# Fitting a minibinder to UPF0235 protein NCTC11370_00779

The surface covered by this 66-residue helical minibinder centres on a strand with exposed backbone and isoleucine side chains, bordered by charged residues, a histidine and both ends of the target chain. The target is UPF0235 protein NCTC11370_00779, from Pseudomonadota.

Target sequence: MWYQRDVKDVTLHLYVQPGAKKTEIIGIHEGELKIRLNTPPIEGRANKALLQYIAQLFKVPVRQVILKRGDKSRHKTLLVIDTGVDPDDLF

Starting binder: SPSPDASPSEIIAYYQGELESLGLPKEAAEVFRFYKRQKKKYGAKRGLELFSEKSRRIIAAQRAAQ

Folding the sequences together gives this model.
């Protein structure tokens, strides 16, 4: 499962591909949500853009989106704090 | 095939996983884009049915060719 919910908090397991023409969700692969980002594949820029994108999807301020794992990896674990958005509604 | 109780995420993961295991990662991405278009046009339930049907057809064709 690409997410786990703990009351109001959601943990996300993502596979992130920078350097795309458009930022979009492209599906689920091996328990991870696949996301393409329209950013250069430059360390730090992709992470910042990802946190902003996830904050918009889950309707929370970016400070409530925490990169837990995968700072330098395409495989990322994020925590979204205090969201009312159901992850299944993003599809 | 996924169970009747499968969530949208489980159904999508099942068929994209099958396509990728058959060496069809481009098709896996294409059927997901197709799902998004069908969902927008017909709603989530019907969009998922059309996604599943299209995925099954591609899987069957690939298996017949192998």
């Amino acid at each position: 499962m690409w997410y786990q919910r703990d009351v109001k908090d959601v943990t996300l397991h993502l596979y992130v591909q920078p350097g795309a023409k458009k930022t979009e969700i492209i599906g689920i692969h091996e328990g991870e949500l696949k996301i393409r980002l329209n950013t250069p594949p430059i360390e730090g820029r992709a992470n910042k853009a990802l946190l902003q994108y996830i904050a918009q999807l889950f309707k929370v301020p970016v400070r409530q989106v925490i990169l837990k794992r995968g700072d330098k990896s395409r495989h990322k674990t994020l925590l979204v704090i205090d969201t009312g958005v159901d992850p299944d509604d993003l599809f | 095939s996924p169970s009747p109780d499968a969530s949208p995420s489980e159904i999508i993961a099942y068929y994209q996983g099958e396509l990728e295991s058959l060496g069809l990662p481009k098709e896996a991405a294409e059927v997901f884009r197709f799902y998004k278009r069908q969902k927008k046009k017909y709603g989530a339930k019907r969009g998922l049915e059309l996604f599943s049907e299209k995925s099954r057809r591609i899987i069957a064709a690939q298996r017949a060719a192998q």

All structures and outcomes here come from computation, not from measurements of binding. Each design is made from, and compared with, the parent sequence, meaning the best binder so far. Residues belong to the binder unless marked as the target's.

## Design 1

Q: Phe32, in helix 2, rests against target Ile25, Ile26, Gly27 and Phe91. What does leucine in its place do?

A: The modelled interface deteriorates sharply, and the binder has no reliable placement. Leucine probably cannot cover this nonpolar patch as a broad ring does.

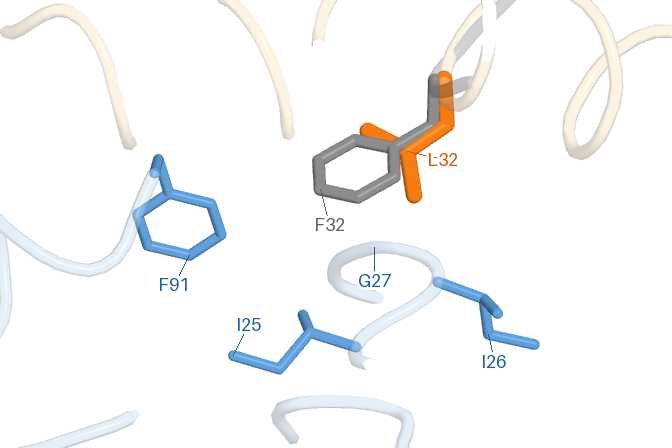
Leucine (orange) in place of Phe32 (gray), overlaid on the parent's pose beside target Ile25, Ile26, Gly27 and Phe91 (blue). Only one of the repeated predictions is pictured each time, with dashes for its possible hydrogen bonds; some don't hold up in repeat predictions, and the text doesn't count them.

## Design 2

Q: In helix 1, Ile12 touches target Phe91, Ala13 touches target Ile28, and Gln16 hydrogen-bonds to the backbone of target Ile26 and Ile28. What about leucine in place of Ile12, methionine in place of Ala13 and valine in place of Gln16?

A: Predicted binding is much weaker, with no convincing complex. Valine cannot form glutamine's side-chain hydrogen bonds and methionine may crowd the strand, but their effects cannot be separated.

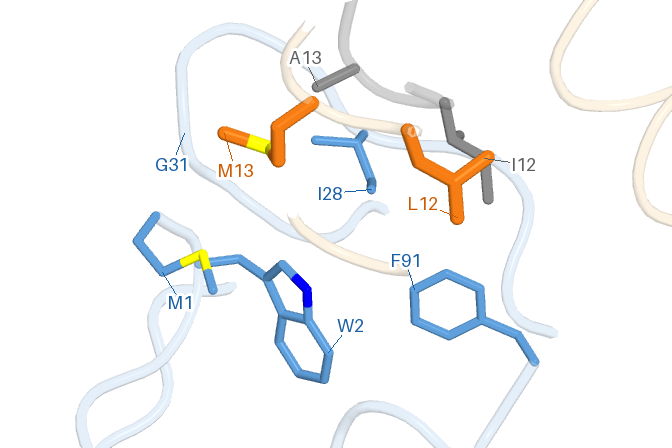
Methionine in place of Ala13 and leucine in place of Ile12, near target Trp2, Ile28 and Phe91.

## Design 3

Q: Glu20, in helix 1, lies against target His29 and hydrogen-bonds to it. How does tyrosine in place of Glu20 fare?

A: The modelled interface improves greatly, and this becomes the parent sequence. Tyr20 meets target His29 without the hydrogen bond, suggesting that ring-to-ring contact is worth more here. Gln16 also settles against target Gly27, and Arg33 gains a salt bridge to target Glu24.

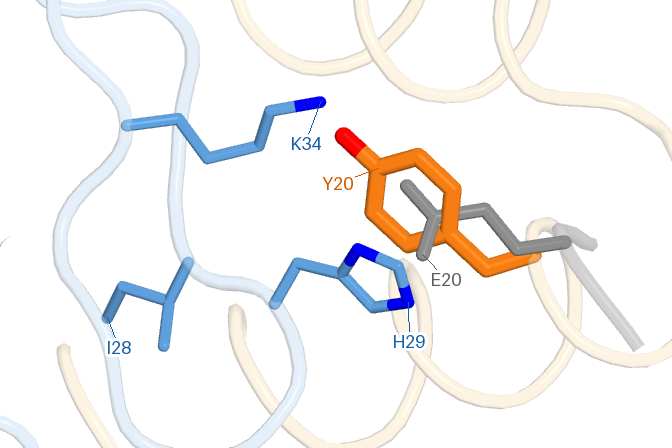
Tyrosine in place of Glu20, with target Ile28, His29 and Lys34.

## Design 4

Q: Gln16 bonds to the target strand, while Lys39, in helix 2, lies along target Phe91 and hydrogen-bonds to its backbone. What follows from leucine in place of Gln16 and tryptophan in place of Lys39?

A: The pair is predicted to be strongly deleterious, leaving the binder's position uncertain. Lost hydrogen bonds to the target backbone at either site could be responsible.

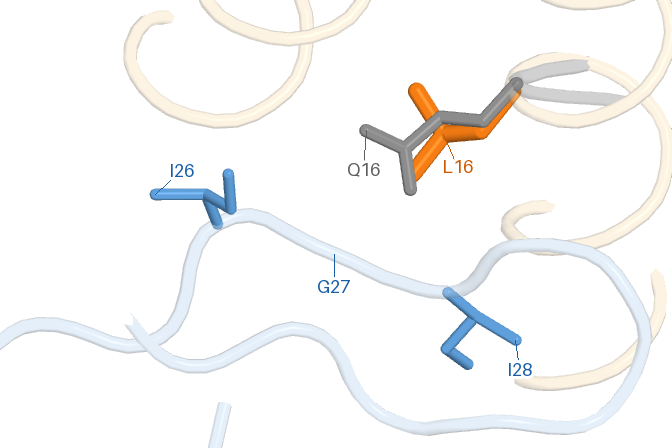
Leucine in place of Gln16, overlaid on the parent's pose beside target Ile26, Gly27 and Ile28.

## Design 5

Q: Gln16 meets the target strand, Tyr20 meets target His29, and Tyr35 in helix 2 touches target Phe91 and bonds to its backbone. What about lysine in place of Gln16 and phenylalanine in place of both tyrosines?

A: Predicted binding is far weaker, and no dependable arrangement emerges. Lysine cannot accept a hydrogen bond as glutamine can, though the missing tyrosine hydroxyls may also matter.

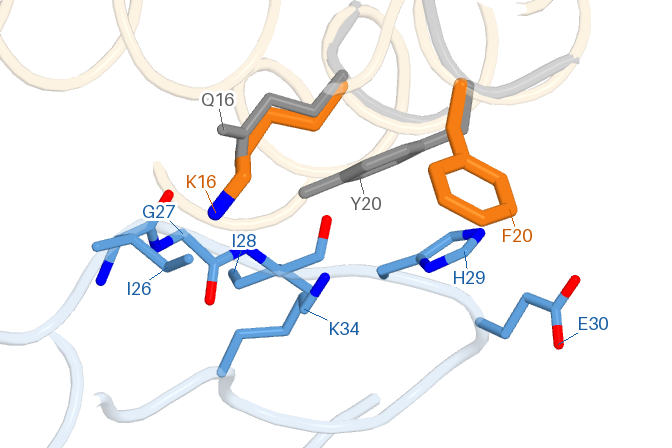
Lysine in place of Gln16 and phenylalanine in place of Tyr20, overlaid on the parent's pose near target Ile26, Ile28 and His29.

## Design 6

Q: Tyr20 contacts target His29, and Lys39 contacts target Phe91. What happens with threonine in place of Tyr20 and leucine in place of Lys39?

A: The modelled interface deteriorates severely, with no trustworthy docking. Losing the ring, the hydrogen-bonding amine or both is the likely cause.

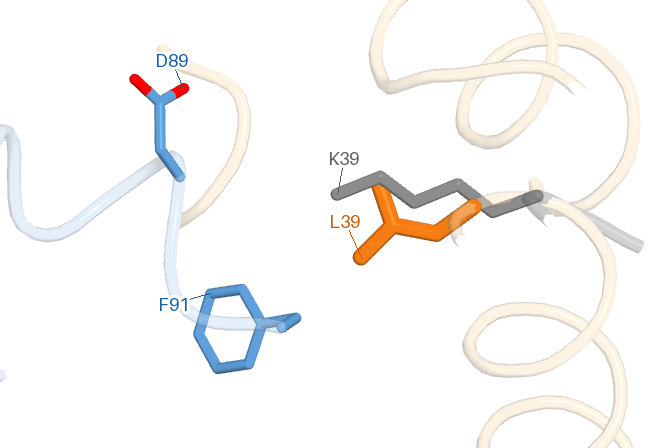
Leucine in place of Lys39, with target Asp89 and Phe91.

## Design 7

Q: Glu10, in helix 1, only grazes target Met1, whereas Lys39 bonds to target Phe91. How do tyrosine in place of Glu10 and glutamate in place of Lys39 fare?

A: They are predicted to be highly deleterious, and the complex is poorly defined. Target Phe91 ends the chain, so its carboxylate may repel Glu39, although Tyr10 could share the blame.

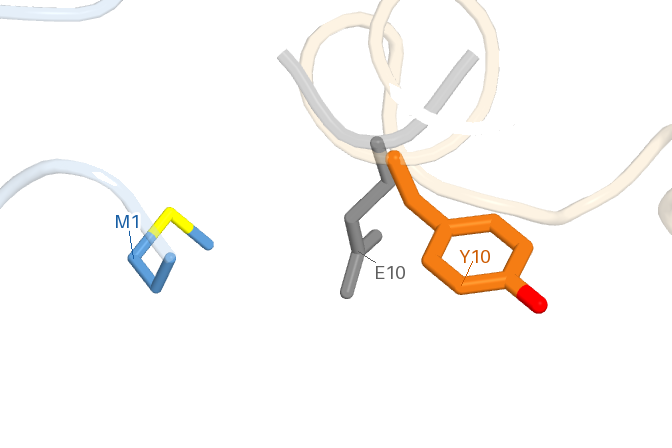
Tyrosine in place of Glu10, overlaid on the parent's pose beside target Met1.

## Design 8

Q: Loop residue Ser7 brushes target Asp88, and Ser9 in helix 1 hydrogen-bonds to target Trp2 and Asp88. What about asparagine in place of Ser7 and tyrosine in place of Ser9?

A: Predicted binding is much weaker. Asn7 makes no lasting contact, while Tyr9 trades serine's bonds for one to the backbone of target Met1 and leans on target Met1, Trp2 and Ile28. Its bulk may displace the helix, since Ala13 leaves target Ile28 and Gln16 loses target Ile26 and Gly27.

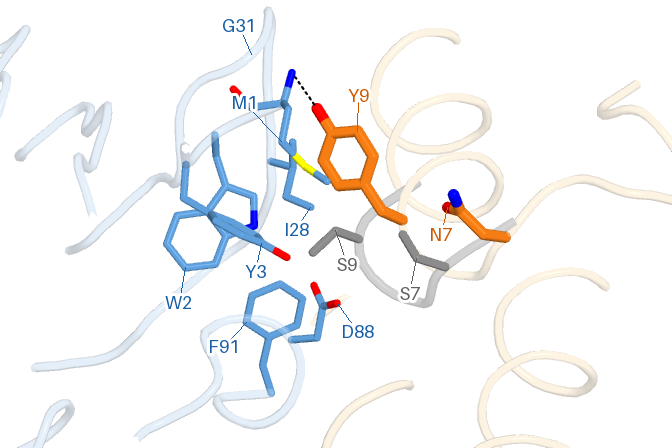
Tyrosine in place of Ser9 and asparagine in place of Ser7, near target Met1, Trp2, Ile28 and Asp88.

## Design 9

Q: Gln16, Tyr20 and Phe32 together span target Ile25 to His29. What comes of leucine in place of both Gln16 and Tyr20, with threonine in place of Phe32?

A: The modelled interface deteriorates greatly, and the binder cannot be placed with confidence. Backbone hydrogen bonds and aromatic surface disappear together, and either loss might suffice.

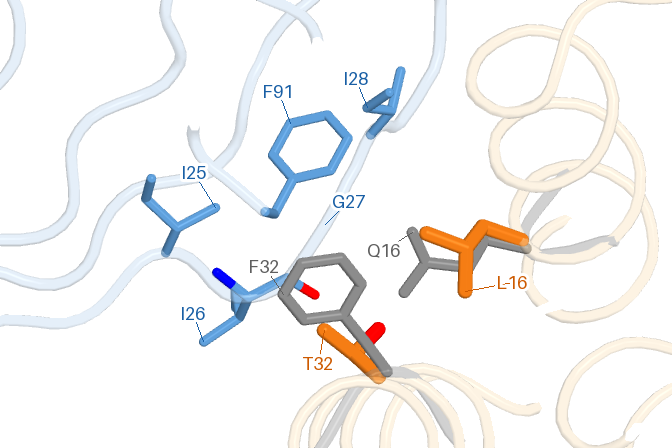
Threonine in place of Phe32 and leucine in place of Gln16, overlaid on the parent's pose near target Ile25 to Ile28 and Phe91.

## Design 10

Q: Ser9 bonds to target Trp2 and Asp88, and Ala13 sits against target Ile28. What do arginine in place of Ser9 and threonine in place of Ala13 do?

A: The substitutions are predicted to be strongly deleterious. Arg9 touches target Met1 and forms a salt bridge with target Asp88, and Tyr20 gains a hydrogen bond to target Lys34. However, Thr13 hardly reaches target Ile28, and Gln16 loses target Ile26 and Gly27. Larger side chains here may keep helix 1 from seating closely.

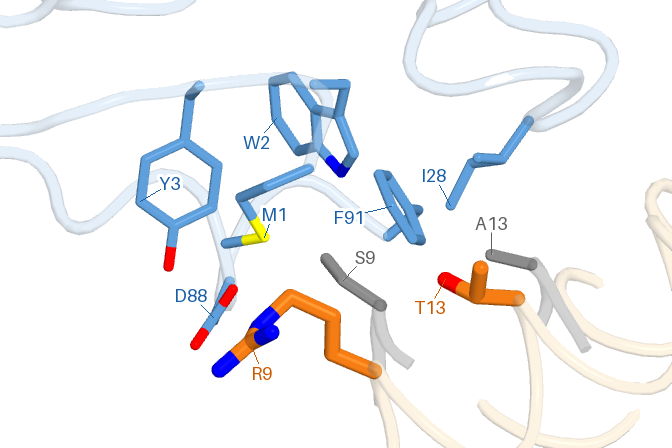
Arginine in place of Ser9 and threonine in place of Ala13, near target Met1, Trp2, Ile28 and Asp88.

## Design 11

Q: In the parent sequence, Ile12 nestles against target Ile28 and Phe91. What about asparagine in its place?

A: Predicted binding is far weaker. Asn12 keeps target Phe91 but loses target Ile28, and a polar amide is probably costly to bury between these hydrophobic groups.

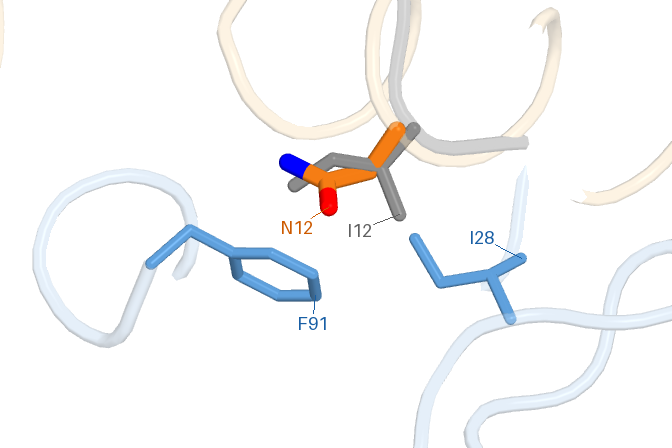
Asparagine in place of Ile12, with target Ile28 and Phe91.

## Design 12

Q: The ring of Tyr20 rests on target His29. How does serine in place of Tyr20 fare?

A: The modelled interface deteriorates. Ser20 only skims the histidine, apparently too short to replace the ring's contact despite also carrying a hydroxyl.

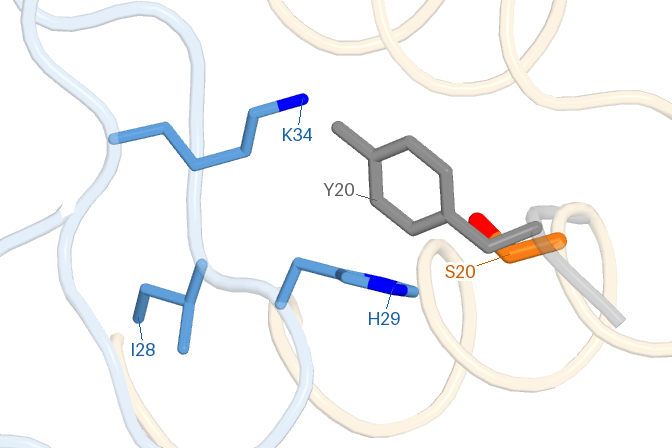
Serine in place of Tyr20, with target Ile28, His29 and Lys34.

## Design 13

Q: Lys39 offers target Phe91 both packing and a hydrogen bond. What happens with methionine in place of Lys39?

A: Predicted binding is weaker. Met39 keeps the packing without the bond, suggesting that lysine's amine matters. Pro8 and the Ser9 backbone gain contact with target Asp88, but Gln16 loses its bond to target Ile26.

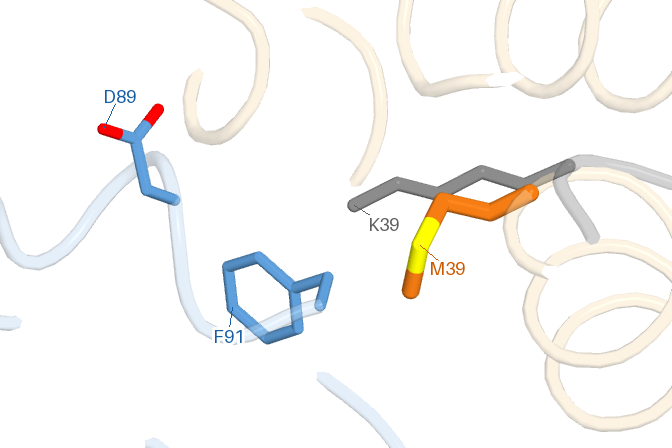
Methionine in place of Lys39, with target Asp89 and Phe91.

## Design 14

Q: Ser7 lightly touches target Asp88, and Ala29 in helix 2 just reaches target Ile26 and Arg36. What about threonine in place of Ser7 and glutamate in place of Ala29?

A: The pair is predicted to be highly beneficial and joins the parent sequence. Glu29 lies against target Ile26 and forms salt bridges with target Lys34 and Arg36. This charge pairing is the likelier cause, as Thr7 remains peripheral. An indirect effect of threonine is still possible, since neighbouring Pro8 and the Ser9 backbone now engage target Asp88.

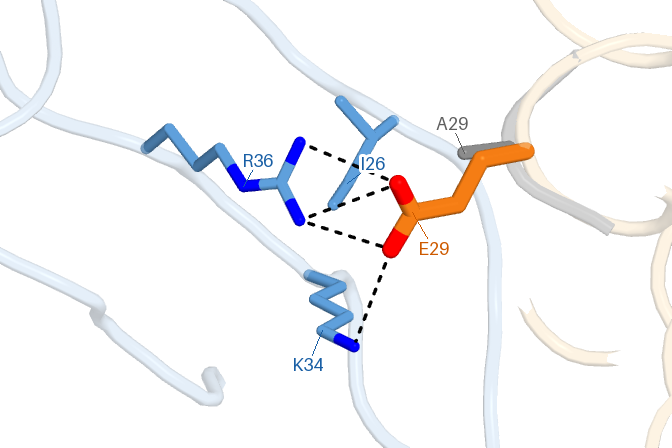
Glutamate in place of Ala29, with target Ile26, Lys34 and Arg36.

## Design 15

Q: Tyr35 touches target Phe91, while Arg37 in helix 2 and Ala44 in helix 3 have no consistent target partner. What follows from leucine in place of Tyr35, glutamate in place of Arg37 and serine in place of Ala44?

A: The modelled interface improves, and all three substitutions are carried forward. Ser44 hydrogen-bonds to the backbone of target Phe91, and Glu10 settles onto target Met1, while Leu35 and Glu37 make no stable target contact. The new bond may explain the gain, but it is not tested alone.

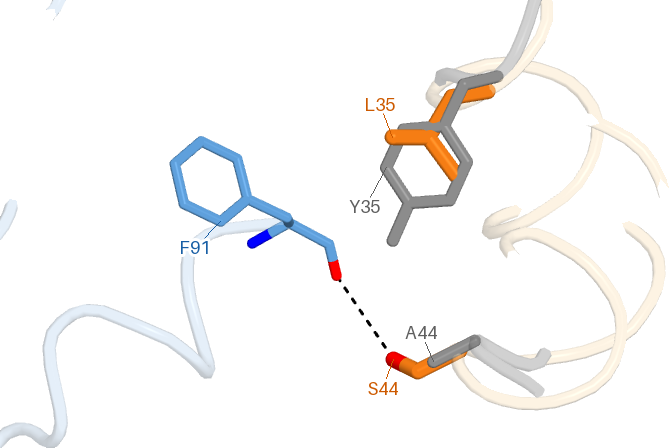
Leucine in place of Tyr35 and serine in place of Ala44, with target Phe91.

## Design 16

Q: Pro8 in helix 1 contacts target Asp88, Tyr20 meets target His29, and Phe32 covers the nonpolar patch. What about arginine in place of Pro8, methionine in place of Tyr20 and leucine in place of Phe32?

A: Predicted binding is much weaker. Arg8 and Met20 keep those partners, and Arg8 adds a bond to the backbone of target Phe91. Yet Leu32 loses target Ile25, Gln16 loses target Ile26 and Gly27, and the Ser9 backbone releases target Asp88. Design 1 makes Leu32 the main suspect, without clearing the others.

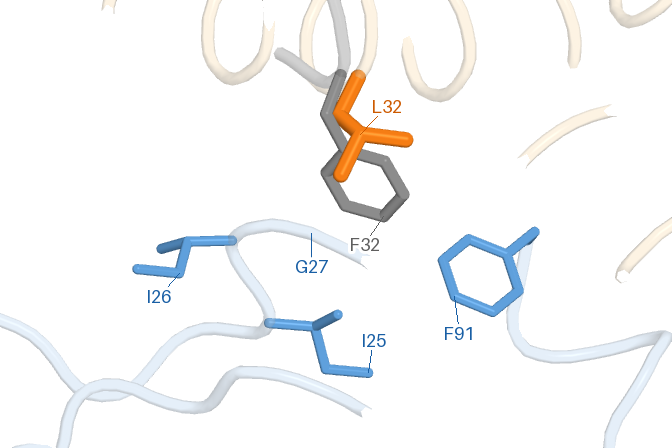
Leucine in place of Phe32, with target Ile25, Ile26, Gly27 and Phe91.

## Design 17

Q: Arg33, in helix 2, pairs with target Glu24 but sits near the similarly charged target Arg36. What does methionine in its place do?

A: The substitution is predicted to be neutral, and the parent sequence keeps arginine. Met33 rests against target Glu24 and Ile26, so added packing and relief from repulsion may offset the lost salt bridge.

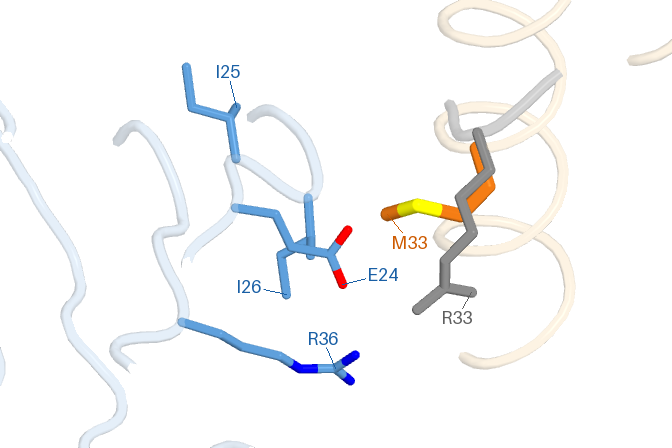
Methionine in place of Arg33, with target Glu24, Ile26 and Arg36.

## Design 18

Q: Tyr20 still lies against target His29. How does glycine in place of Tyr20 fare?

A: The modelled interface deteriorates sharply. Gly20 has no lasting target contact, and both Gln16 and Glu29 lose their hold on target Ile26. Besides removing the ring, glycine may loosen the helix.

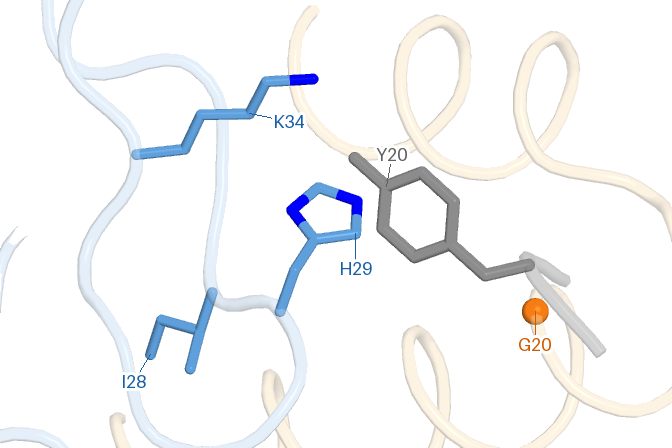
Glycine in place of Tyr20, with target Ile28, His29 and Lys34.

## What this target wants from a binder

Design 15 is the best overall, with far stronger predicted binding than the start. It carries the substitutions to Thr7, Tyr20, Glu29, Leu35, Glu37 and Ser44.

Final binder: SPSPDATPSEIIAYYQGELYSLGLPKEAEEVFRFLKEQKKKYGSKRGLELFSEKSRRIIAAQRAAQ

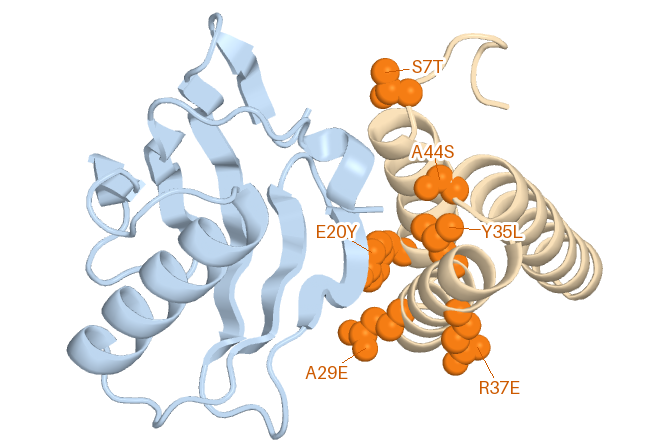
The final complex, with the target pale blue, the binder pale orange and side chains that differ from the start as orange spheres.

The predictions favor a hydrophobic centre: an aromatic ring at position 32 over target Ile25 to Gly27 and Phe91, and isoleucine at 12 against target Ile28 and Phe91. Beside it, they favor tyrosine at 20 on target His29. Glutamine at 16 appears to tie helix 1 to the target backbone, helped by small residues at 9 and 13, although these positions change only in combinations.

Around that centre, the favored designs complement the target's polar groups. Glutamate at 29 faces target Arg36, lysine at 36 pairs with target Glu24, and lysine at 39 and serine at 44 bond to the backbone of target Phe91. Position 33 accepts arginine or methionine, and position 35 need not be aromatic.

The predictions argue against shrinking the side chains at 20 or 32, putting a polar residue at 12, removing the amine at 39 and, less certainly, replacing Gln16 or adding bulk at 9 and 13. New contacts at the rim do not appear to make up for a loosened hold on the target strand.